Substitutions in a minibinder against a cyanobacterial ATP-grasp protein

The target was an ATP-grasp domain-containing protein from Cyanophyceae, possibly a single domain of it.

Target sequence: MLSALKQLKIPEPKTNDYPDSLQKFLHRKIWKSSLASLEWKLHQGIEQPIFAKPARRRKQFTGRVFHSFHDLWYVSGTSRKEEIFFSEVVSWISEYRVYVTRAEIVGIHYYSGDSDTLLNETVVFDAIRCLEKAGESVAGYSLDFGVLATGETALIEMNDGFSLGNYGLKNKTYTDLVLTRWEELMSSCEDAAL

Starting minibinder: SSKEEIFEAMRAYLKKEFSDHSEDVDKFFDKAKEFIEDEGATPEQLEKWYDANSLELKELMDDGHNIGSSADALQALLVRIVEEKEAKGGN

Co-folded model of the target and the binder:
């Protein structure tokens, strides 16, 4: 009986796309705002395009570059209070998903751009260490990294292993990552259910 | 937590995220449970079963740019359950 009642509790983690300990790896300004702010900016006329994406896990629209108010079509039906991230527009030469299980890299997999332009792995390792030292690490996650046109290896975002796309991990390695994170979340819910 | 507890937590999560489709989520999870318990699938048979039977669930998860990997996580869980049953051997 009691175990079944606990099984009905949903262990969804909060999103943490841009951890505080990883800010130095961004190499671009990112800030949180609202769809209303995006609409206002675009109606005022912007001098430079702006990147915007939903801040919540269930995405009401696909993150993209906005050039003018015409692009508001892409957010049709989305609440004006929806939390969003803004970012300066940058140019990515290549993009990779770095998979991490229990603080160890278990795969680095290309998903966009020039596959011959590789990440600076020292930067990737340093970011993982920063998460650990700050207490922002979890048992399973990914860090999406890219190489900027300026040459830096920069953080694109952190993704929780709770719900994480597979860009080429072997089935067993992917399963270990995801289920290790789910086990962690389930244990946290049991502890909190006093 | 057992794999059965994670299975039910995943069900609860998807029913919350897709509350207008709660019955479809339950239908899929009930079928998956019956397949695992009643048909004695190998991991390879489960993967084929999942591919053939998860289309509605995958389309639901992809709708409205809500591209989540919950379908991949669920498949991974189911395969692991079947693998563990095989590893325990016969009776």
């Amino acid at each position: 009986m009691l175990s079944a009642l606990k099984q009905l509790k949903i262990p969804e983690p909060k999103t943490n796309d841009y951890p505080d300990s990883l800010q130095k790896f961004l190499h671009r300004k990112i800030w949180k705002s609202s769809l209303a702010s995006l609409e206002w900016k675009l109606h005022q006329g912007i001098e430079q395009p702006i990147f915007a994406k939903p801040a919540r896990r269930r995405k009401q629209f696909t993150g993209r570059v906005f050039h003018s108010f015409h692009d508001l079509w892409y957010v049709s039906g989305t609440s004006r209070k929806e939390e969003i991230f803004f970012s300066e527009v940058v140019s990515w030469i290549s993009e990779y998903r770095v998979y991490v299980t229990r603080a160890e890299i278990v795969g680095i997999h290309y998903y966009s751009g020039d596959s011959d332009t590789l990440l600076n792995e020292t930067v990737v390792f340093d970011a993982i260490r920063c998460l650990e030292k700050a207490g922002e690490s979890v048992a399973g996650y990914s860090l999406d990294f890219g190489v900027l046109a300026t040459g830096e290896t920069a953080l694109i975002e952190m993704n929780d292993g709770f719900s994480l796309g597979n860009y080429g991990l072997k089935n067993k390695t992917y399963t270990d990552l995801v289920l290790t994170r789910w086990e962690e979340l389930m244990s946290s819910c049991e502890d909190a259910a006093l | 937590s057992s794999k059965e507890e994670i299975f039910e937590a995943m069900r609860a999560y998807l029913k919350k995220e897709f509350s207008d489709h709660s019955e479809d989520v339950d239908k899929f999870f009930d079928k998956a449970k019956e397949f695992i318990e009643d048909e004695g699938a190998t991991p390879e048979q489960l993967e084929k079963w999942y591919d053939a039977n998860s289309l509605e669930l995958k389309e639901l998860m992809d709708d409205g740019h809500n591209i989540g990997s919950s379908a991949d996580a669920l498949q991974a869980l189911l395969v692991r359950i079947v693998e563990e049953k095989e590893a325990k051997g016969g009776n």

All structures and binding effects described here were predicted by computation, not measured in a laboratory.

The first candidate combined p.Glu5Lys and p.Phe18Tyr. Binder Glu5, in helix 1, lay near the like-charged target Glu190, while Phe18, in a loop, rested against target Arg58. Computed binding went down sharply, and neither substitution was kept. The complex could not be modelled reliably, leaving no contacts to explain the loss.

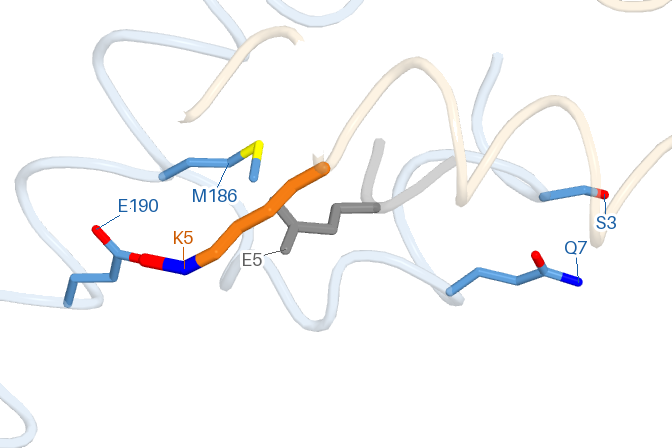
The p.Glu5Lys site near target Met186 and Glu190, with the old side chain gray, the new one orange and target residues blue. Only one of the repeated predictions is pictured each time, with dashes for its possible hydrogen bonds; only those that persist from model to model count as bonds in the text.

The second candidate carried p.Tyr13Phe and p.His65Asn. Tyr13, in helix 1, touched target Ile10, Glu12 and Phe162, and the loop residue His65 hydrogen-bonded to target Thr62. It was predicted to bind better and became the best design so far. Phe13 exchanged its contact with Ile10 for one with target Arg57, whereas Asn65 found no stable partner. A less polar ring may have suited the surface beside Phe162, although the two effects could not be separated.

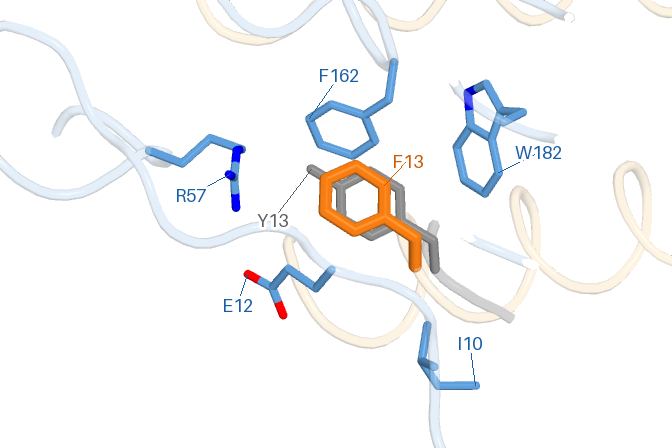
The p.Tyr13Phe substitution among target Ile10, Glu12, Arg57 and Phe162.

Next came p.Met10Phe and p.Ala73Asp. Binder Met10 lay against target Trp182, and Ala73, in helix 4, formed a backbone hydrogen bond to target Tyr174. Predicted affinity was much lower, and no dependable complex emerged. A rigid ring at position 10 or a partly buried charge at 73 could have been responsible.

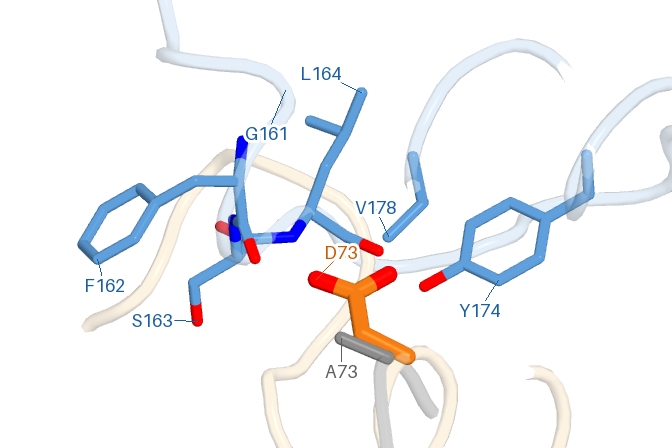
The p.Ala73Asp variant laid onto the earlier design's pose, near target Ser163, Leu164 and Tyr174.

The fourth candidate joined p.Phe18Tyr, p.Ile67Asp and p.Ser70Asp. Phe18 touched target Arg58, the loop residue Ile67 had no steady partner, and Ser70, in helix 4, hydrogen-bonded to target Ser163. Computed binding went up, and all three were carried forward. Tyr18 stayed against Arg58, and Asp67 grazed target Arg97 and Gly165. Asp70 kept the Ser163 bonds and formed a salt bridge with target Arg57, as did binder Glu17. Added negative charge probably complemented this basic patch.

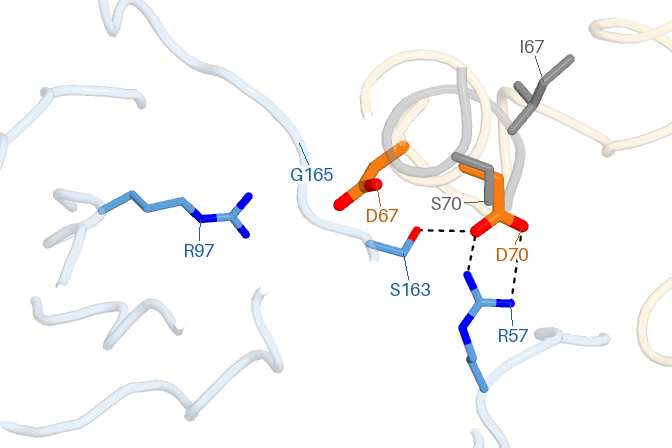
The p.Ser70Asp and p.Ile67Asp substitutions with target Arg57, Arg97, Ser163 and Gly165.

The substitutions p.Leu46Met and p.Glu86Gln altered positions in helices 3 and 4 that had no lasting contact with the target. Predicted affinity was essentially unchanged, and neither was retained. The new side chains also stayed clear of the target, which probably explained their lack of effect.

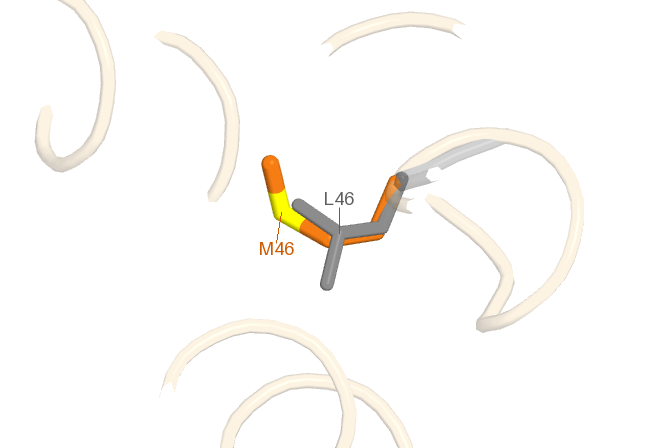
The p.Leu46Met substitution, with no target residue close enough to be drawn.

In the sixth candidate, p.Ser1Asp, p.Ala9Gly and p.Glu17Lys were combined. Ser1 and Ala9 both touched target Met186, Ser1 also hydrogen-bonded to target Glu190, and Glu17 had its Arg57 salt bridge and a backbone bond to target Arg58. Computed binding held about level, so the best design so far stood. Asp1 disengaged, Gly9 made only faint contacts, and binder Asp70 lost its salt bridge. Lys17 lay along both arginines and preserved the backbone bond, which, with new hydrogen bonds from binder Gly64 and Asn65, may have offset the losses.

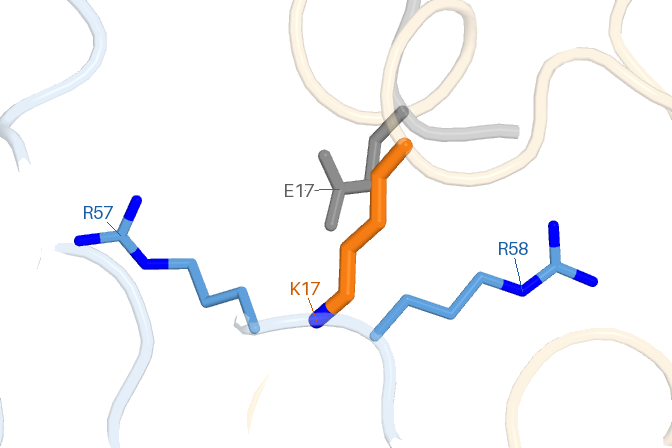
The p.Glu17Lys substitution beside target Arg57 and Arg58.

The seventh candidate introduced p.Ile6Ala, p.Met10Leu and p.Ser69His. Ile6 and Met10 both leaned on target Trp182, while Ser69, in helix 4, hydrogen-bonded to target Ser163 and touched Leu164. It was predicted to bind far worse. Leu10 still reached Trp182, but Ala6 did not, and His69 kept only the backbone bond to Ser163. Reduced hydrophobic cover and the loss of the serine hydroxyl may both have contributed.

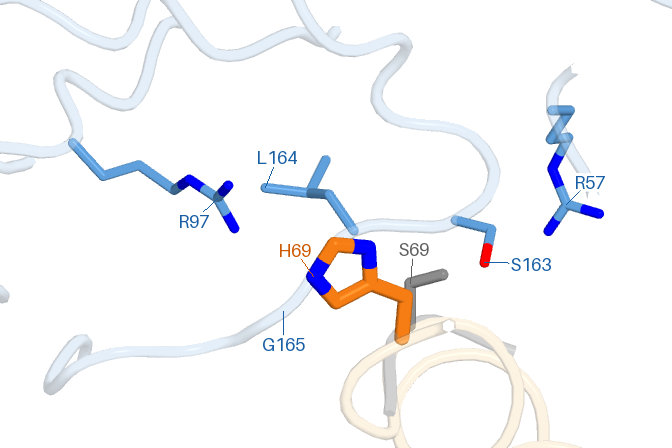
The p.Ser69His substitution next to target Ser163, Leu164 and Gly165.

The pair p.Asp62Tyr and p.Arg80Thr followed. Asp62, in helix 3, had no regular partner. Arg80, in helix 4, lay across target Thr175 and Leu179 and formed a salt bridge with Asp176, close to the like-charged Lys172. Predicted affinity scarcely moved, and the pair was not adopted. Tyr62 remained unengaged, and Thr80 only brushed Thr175 and Leu179. The salt bridge thus seemed dispensable, perhaps because repulsion from Lys172 had cancelled part of its benefit.

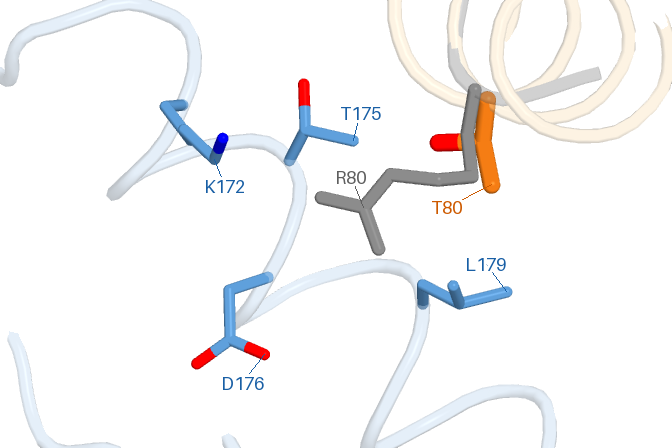
The p.Arg80Thr substitution with target Lys172, Thr175, Asp176 and Leu179.

The ninth candidate contained p.Ile6Phe, p.Asp62Ile and p.Ala73Ser. Ile6 touched target Trp182, Asp62 had no stable contact, and Ala73 sat against target Ser163 with a backbone bond to Tyr174. Computed binding went down steeply. Ser73 added hydrogen bonds to target Leu164 and Tyr174, and Ile62 made no contact. Phe6 left Trp182 for target Leu179 and Met186, while binder Lys3 lost its hold on target Leu179 and Glu183. The ring may have disturbed the seating of helix 1, or position 73 may have tolerated polar groups poorly.

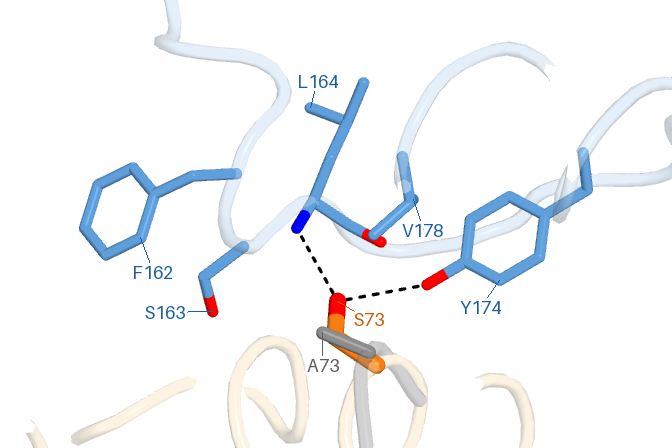
The p.Ala73Ser substitution near target Ser163, Leu164 and Tyr174.

The tenth candidate comprised p.Lys3Arg, p.Glu17Gln and p.Leu60Gly. Lys3 touched target Leu179 and paired with Glu183, Glu17 engaged target Arg57 and Arg58, and Leu60, in helix 3, skimmed Arg58. Predicted affinity was far lower. Contacts at positions 3 and 60 persisted, but Gln17 made only a hydrogen bond to Arg57, and binder Phe13 left that arginine. Since Lys17 had been tolerated, lost charge alone was an unlikely explanation. The missing backbone bond to Arg58, or a helix loosened by glycine, may have mattered.

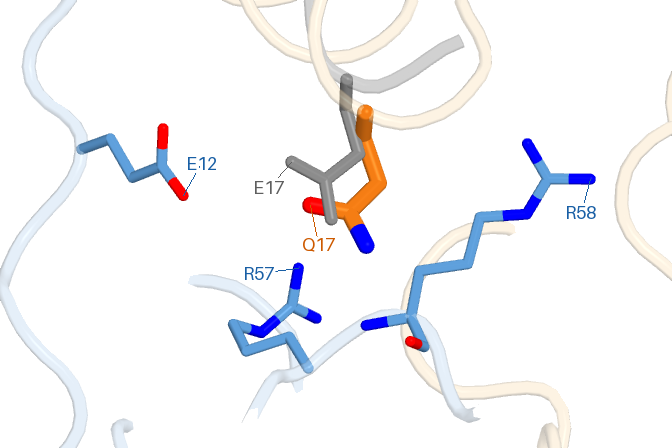
The p.Glu17Gln substitution with target Glu12, Arg57 and Arg58.

The eleventh candidate brought together p.Asp62Ser, p.Asp67Leu, p.Ala76Val and p.Arg80Lys. Asp62 was unengaged, Asp67 grazed target Arg97 and Gly165, Ala76 touched target Tyr174 and Thr175, and Arg80 contacted target Thr175, Asp176 and Leu179. The design was predicted to bind worse. Ser62 and Leu67 had no steady partners, and Lys80 kept only Leu179. Val76 additionally reached target Val178, but binder Asp72 and Ala73 lost hydrogen bonds to target Asn166 and Tyr174, suggesting that the branched side chain may have nudged helix 4.

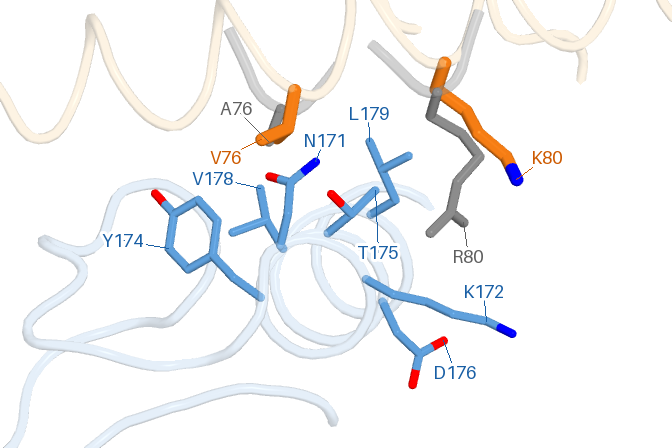
The p.Ala76Val and p.Arg80Lys substitutions beside target Tyr174, Thr175, Asp176, Val178 and Leu179.

The next substitutions were p.Glu5Met and p.Glu17Arg, replacing the glutamates near target Glu190 and Arg57, respectively. Computed binding went down. Met5 gained contact with target Met186, but Arg17 placed its positive charge beside Arg57 and lacked the backbone bond to target Arg58. Binder Phe13 again lost Arg57. Repulsion may have contributed, although lysine's tolerance pointed more to a disturbed fit against this target loop.

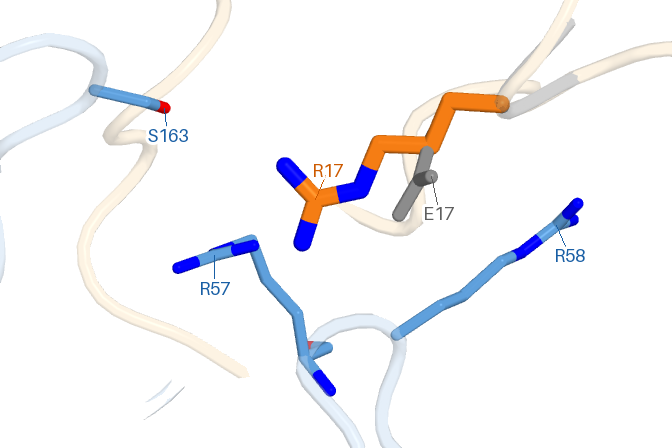
The p.Glu17Arg substitution near target Arg57, Arg58 and Ser163.

The thirteenth candidate combined p.Asp20Glu, p.Asn65His and p.Ala76Asn. The loop residue Asp20 formed a salt bridge with target Arg58, Asn65 by now touched target Lys59 and bonded to Thr62, and Ala76 met target Tyr174 and Thr175. It was predicted to bind about equally well and was not kept. Glu20 preserved the bridge, His65 extended onto target Gln60 and Phe61, and Asn76 added a hydrogen bond to Thr175. These extra contacts may merely have repaid the cost of displacing water from polar groups.

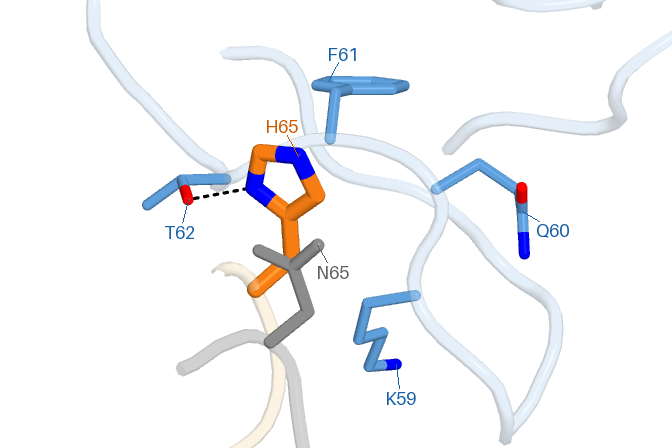
The p.Asn65His substitution along target Lys59, Gln60, Phe61 and Thr62.

The fourteenth candidate carried p.Glu5Lys, p.Asp20Glu, p.Tyr50Phe and p.Gln75Lys. Glu5 lay near target Glu190 and Asp20 paired with target Arg58, while Tyr50 and Gln75, in helices 3 and 4, had no stable target contacts. Predicted affinity was higher, making this the best design so far. Lys5 lightly touched target Met186 and Glu190, Glu20 kept the bridge, and Phe50 and Lys75 remained unengaged. Binder Asn65 and Asn66 gained hydrogen bonds to the backbone of target Gln60 and Lys59. These bonds and the relief of repulsion plausibly helped, although Lys5 and Tyr18 were now both present, leaving the first candidate's result unexplained.

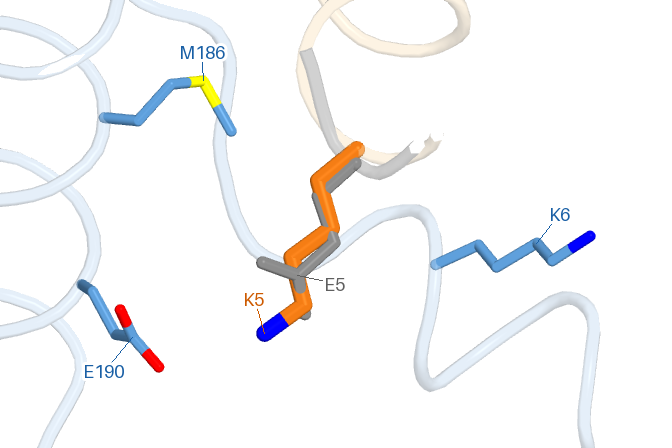
The p.Glu5Lys substitution with target Lys6, Met186 and Glu190.

The substitutions p.Met10Gln and p.Phe13Tyr were then made, where Met10 touched target Trp182 and Phe13 touched target Arg57 and Phe162. This candidate was predicted to bind worse. Gln10 stayed against Trp182, and Tyr13 hydrogen-bonded to Arg57, while binder Glu17 lost its salt bridge there. The hydroxyl may have competed for the arginine, and an amide probably suited the tryptophan less than methionine did.

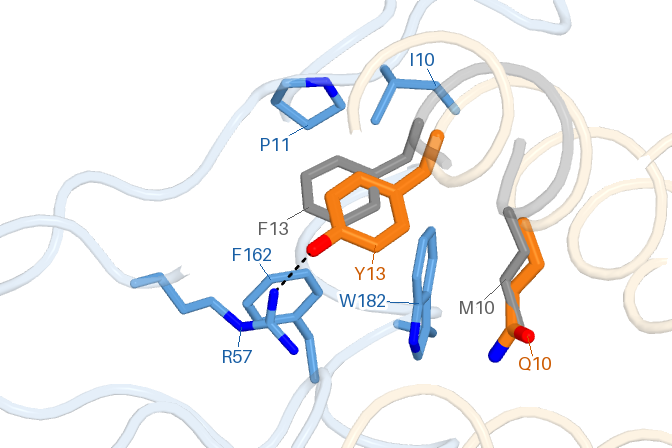
The p.Phe13Tyr and p.Met10Gln substitutions with target Arg57, Phe162 and Trp182.

The sixteenth candidate combined p.Ala9Leu, p.Glu17Leu, p.Asp67Lys and p.Asp70Asn. Ala9 nestled against target Pro11, Trp182 and Met186, Glu17 and Asp70 both paired with target Arg57, and Asp67 grazed target Arg97 and Gly165. Computed binding went down. The binder shifted, with Leu9 meeting target Glu183, Leu17 and Asn70 touching target Phe162, and Lys67 skimming Gly165. Both Arg57 bridges disappeared, and binder Ile6 left Trp182. Extra bulk at position 9 may have displaced helix 1 just as the acidic anchors were removed.

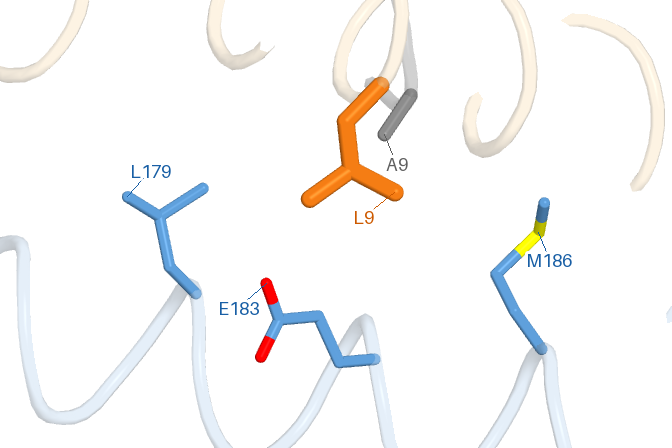
The p.Ala9Leu substitution near target Leu179, Glu183 and Met186, with the old binder laid onto the new pose.

The fourteenth candidate was the best overall and was predicted to bind far better than the starting design. It carried p.Glu5Lys, p.Tyr13Phe, p.Phe18Tyr, p.Asp20Glu, p.Tyr50Phe, p.His65Asn, p.Ile67Asp, p.Ser70Asp and p.Gln75Lys.

Final sequence: SSKEKIFEAMRAFLKKEYSEHSEDVDKFFDKAKEFIEDEGATPEQLEKWFDANSLELKELMDDGNNDGSDADALKALLVRIVEEKEAKGGN

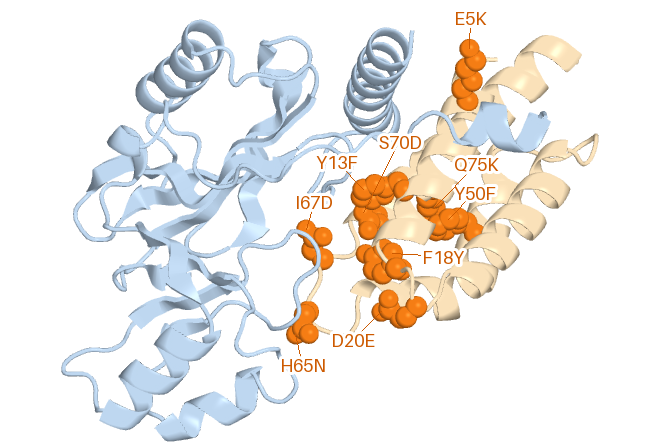
The final complex, with the target pale blue, the binder pale orange and side chains differing from the start as orange spheres.

Taken together, the predictions favored hydrophobic cover of target Trp182 by binder Ile6 and Met10, a small residue at position 9, and Phe13 against target Arg57 and Phe162. At the basic loop, they favored Glu17 and Asp70 facing target Arg57, with Tyr18 and an acidic residue at 20 facing Arg58. Binder Asn65 and Asn66 supplied hydrogen bonds along target Lys59 to Thr62. Helix 4 was best served by Ser69 and Asp70 bonding to target Ser163 and a compact Ala73 beside Tyr174, while Ala76 and Arg80 appeared more replaceable.

The predictions disfavored designs that pulled position 6 off Trp182, replaced Met10, enlarged positions 9, 69 or 73, or lost the backbone bond between position 17 and Arg58. Because every candidate carried several substitutions, these preferences remained inferences from combined changes.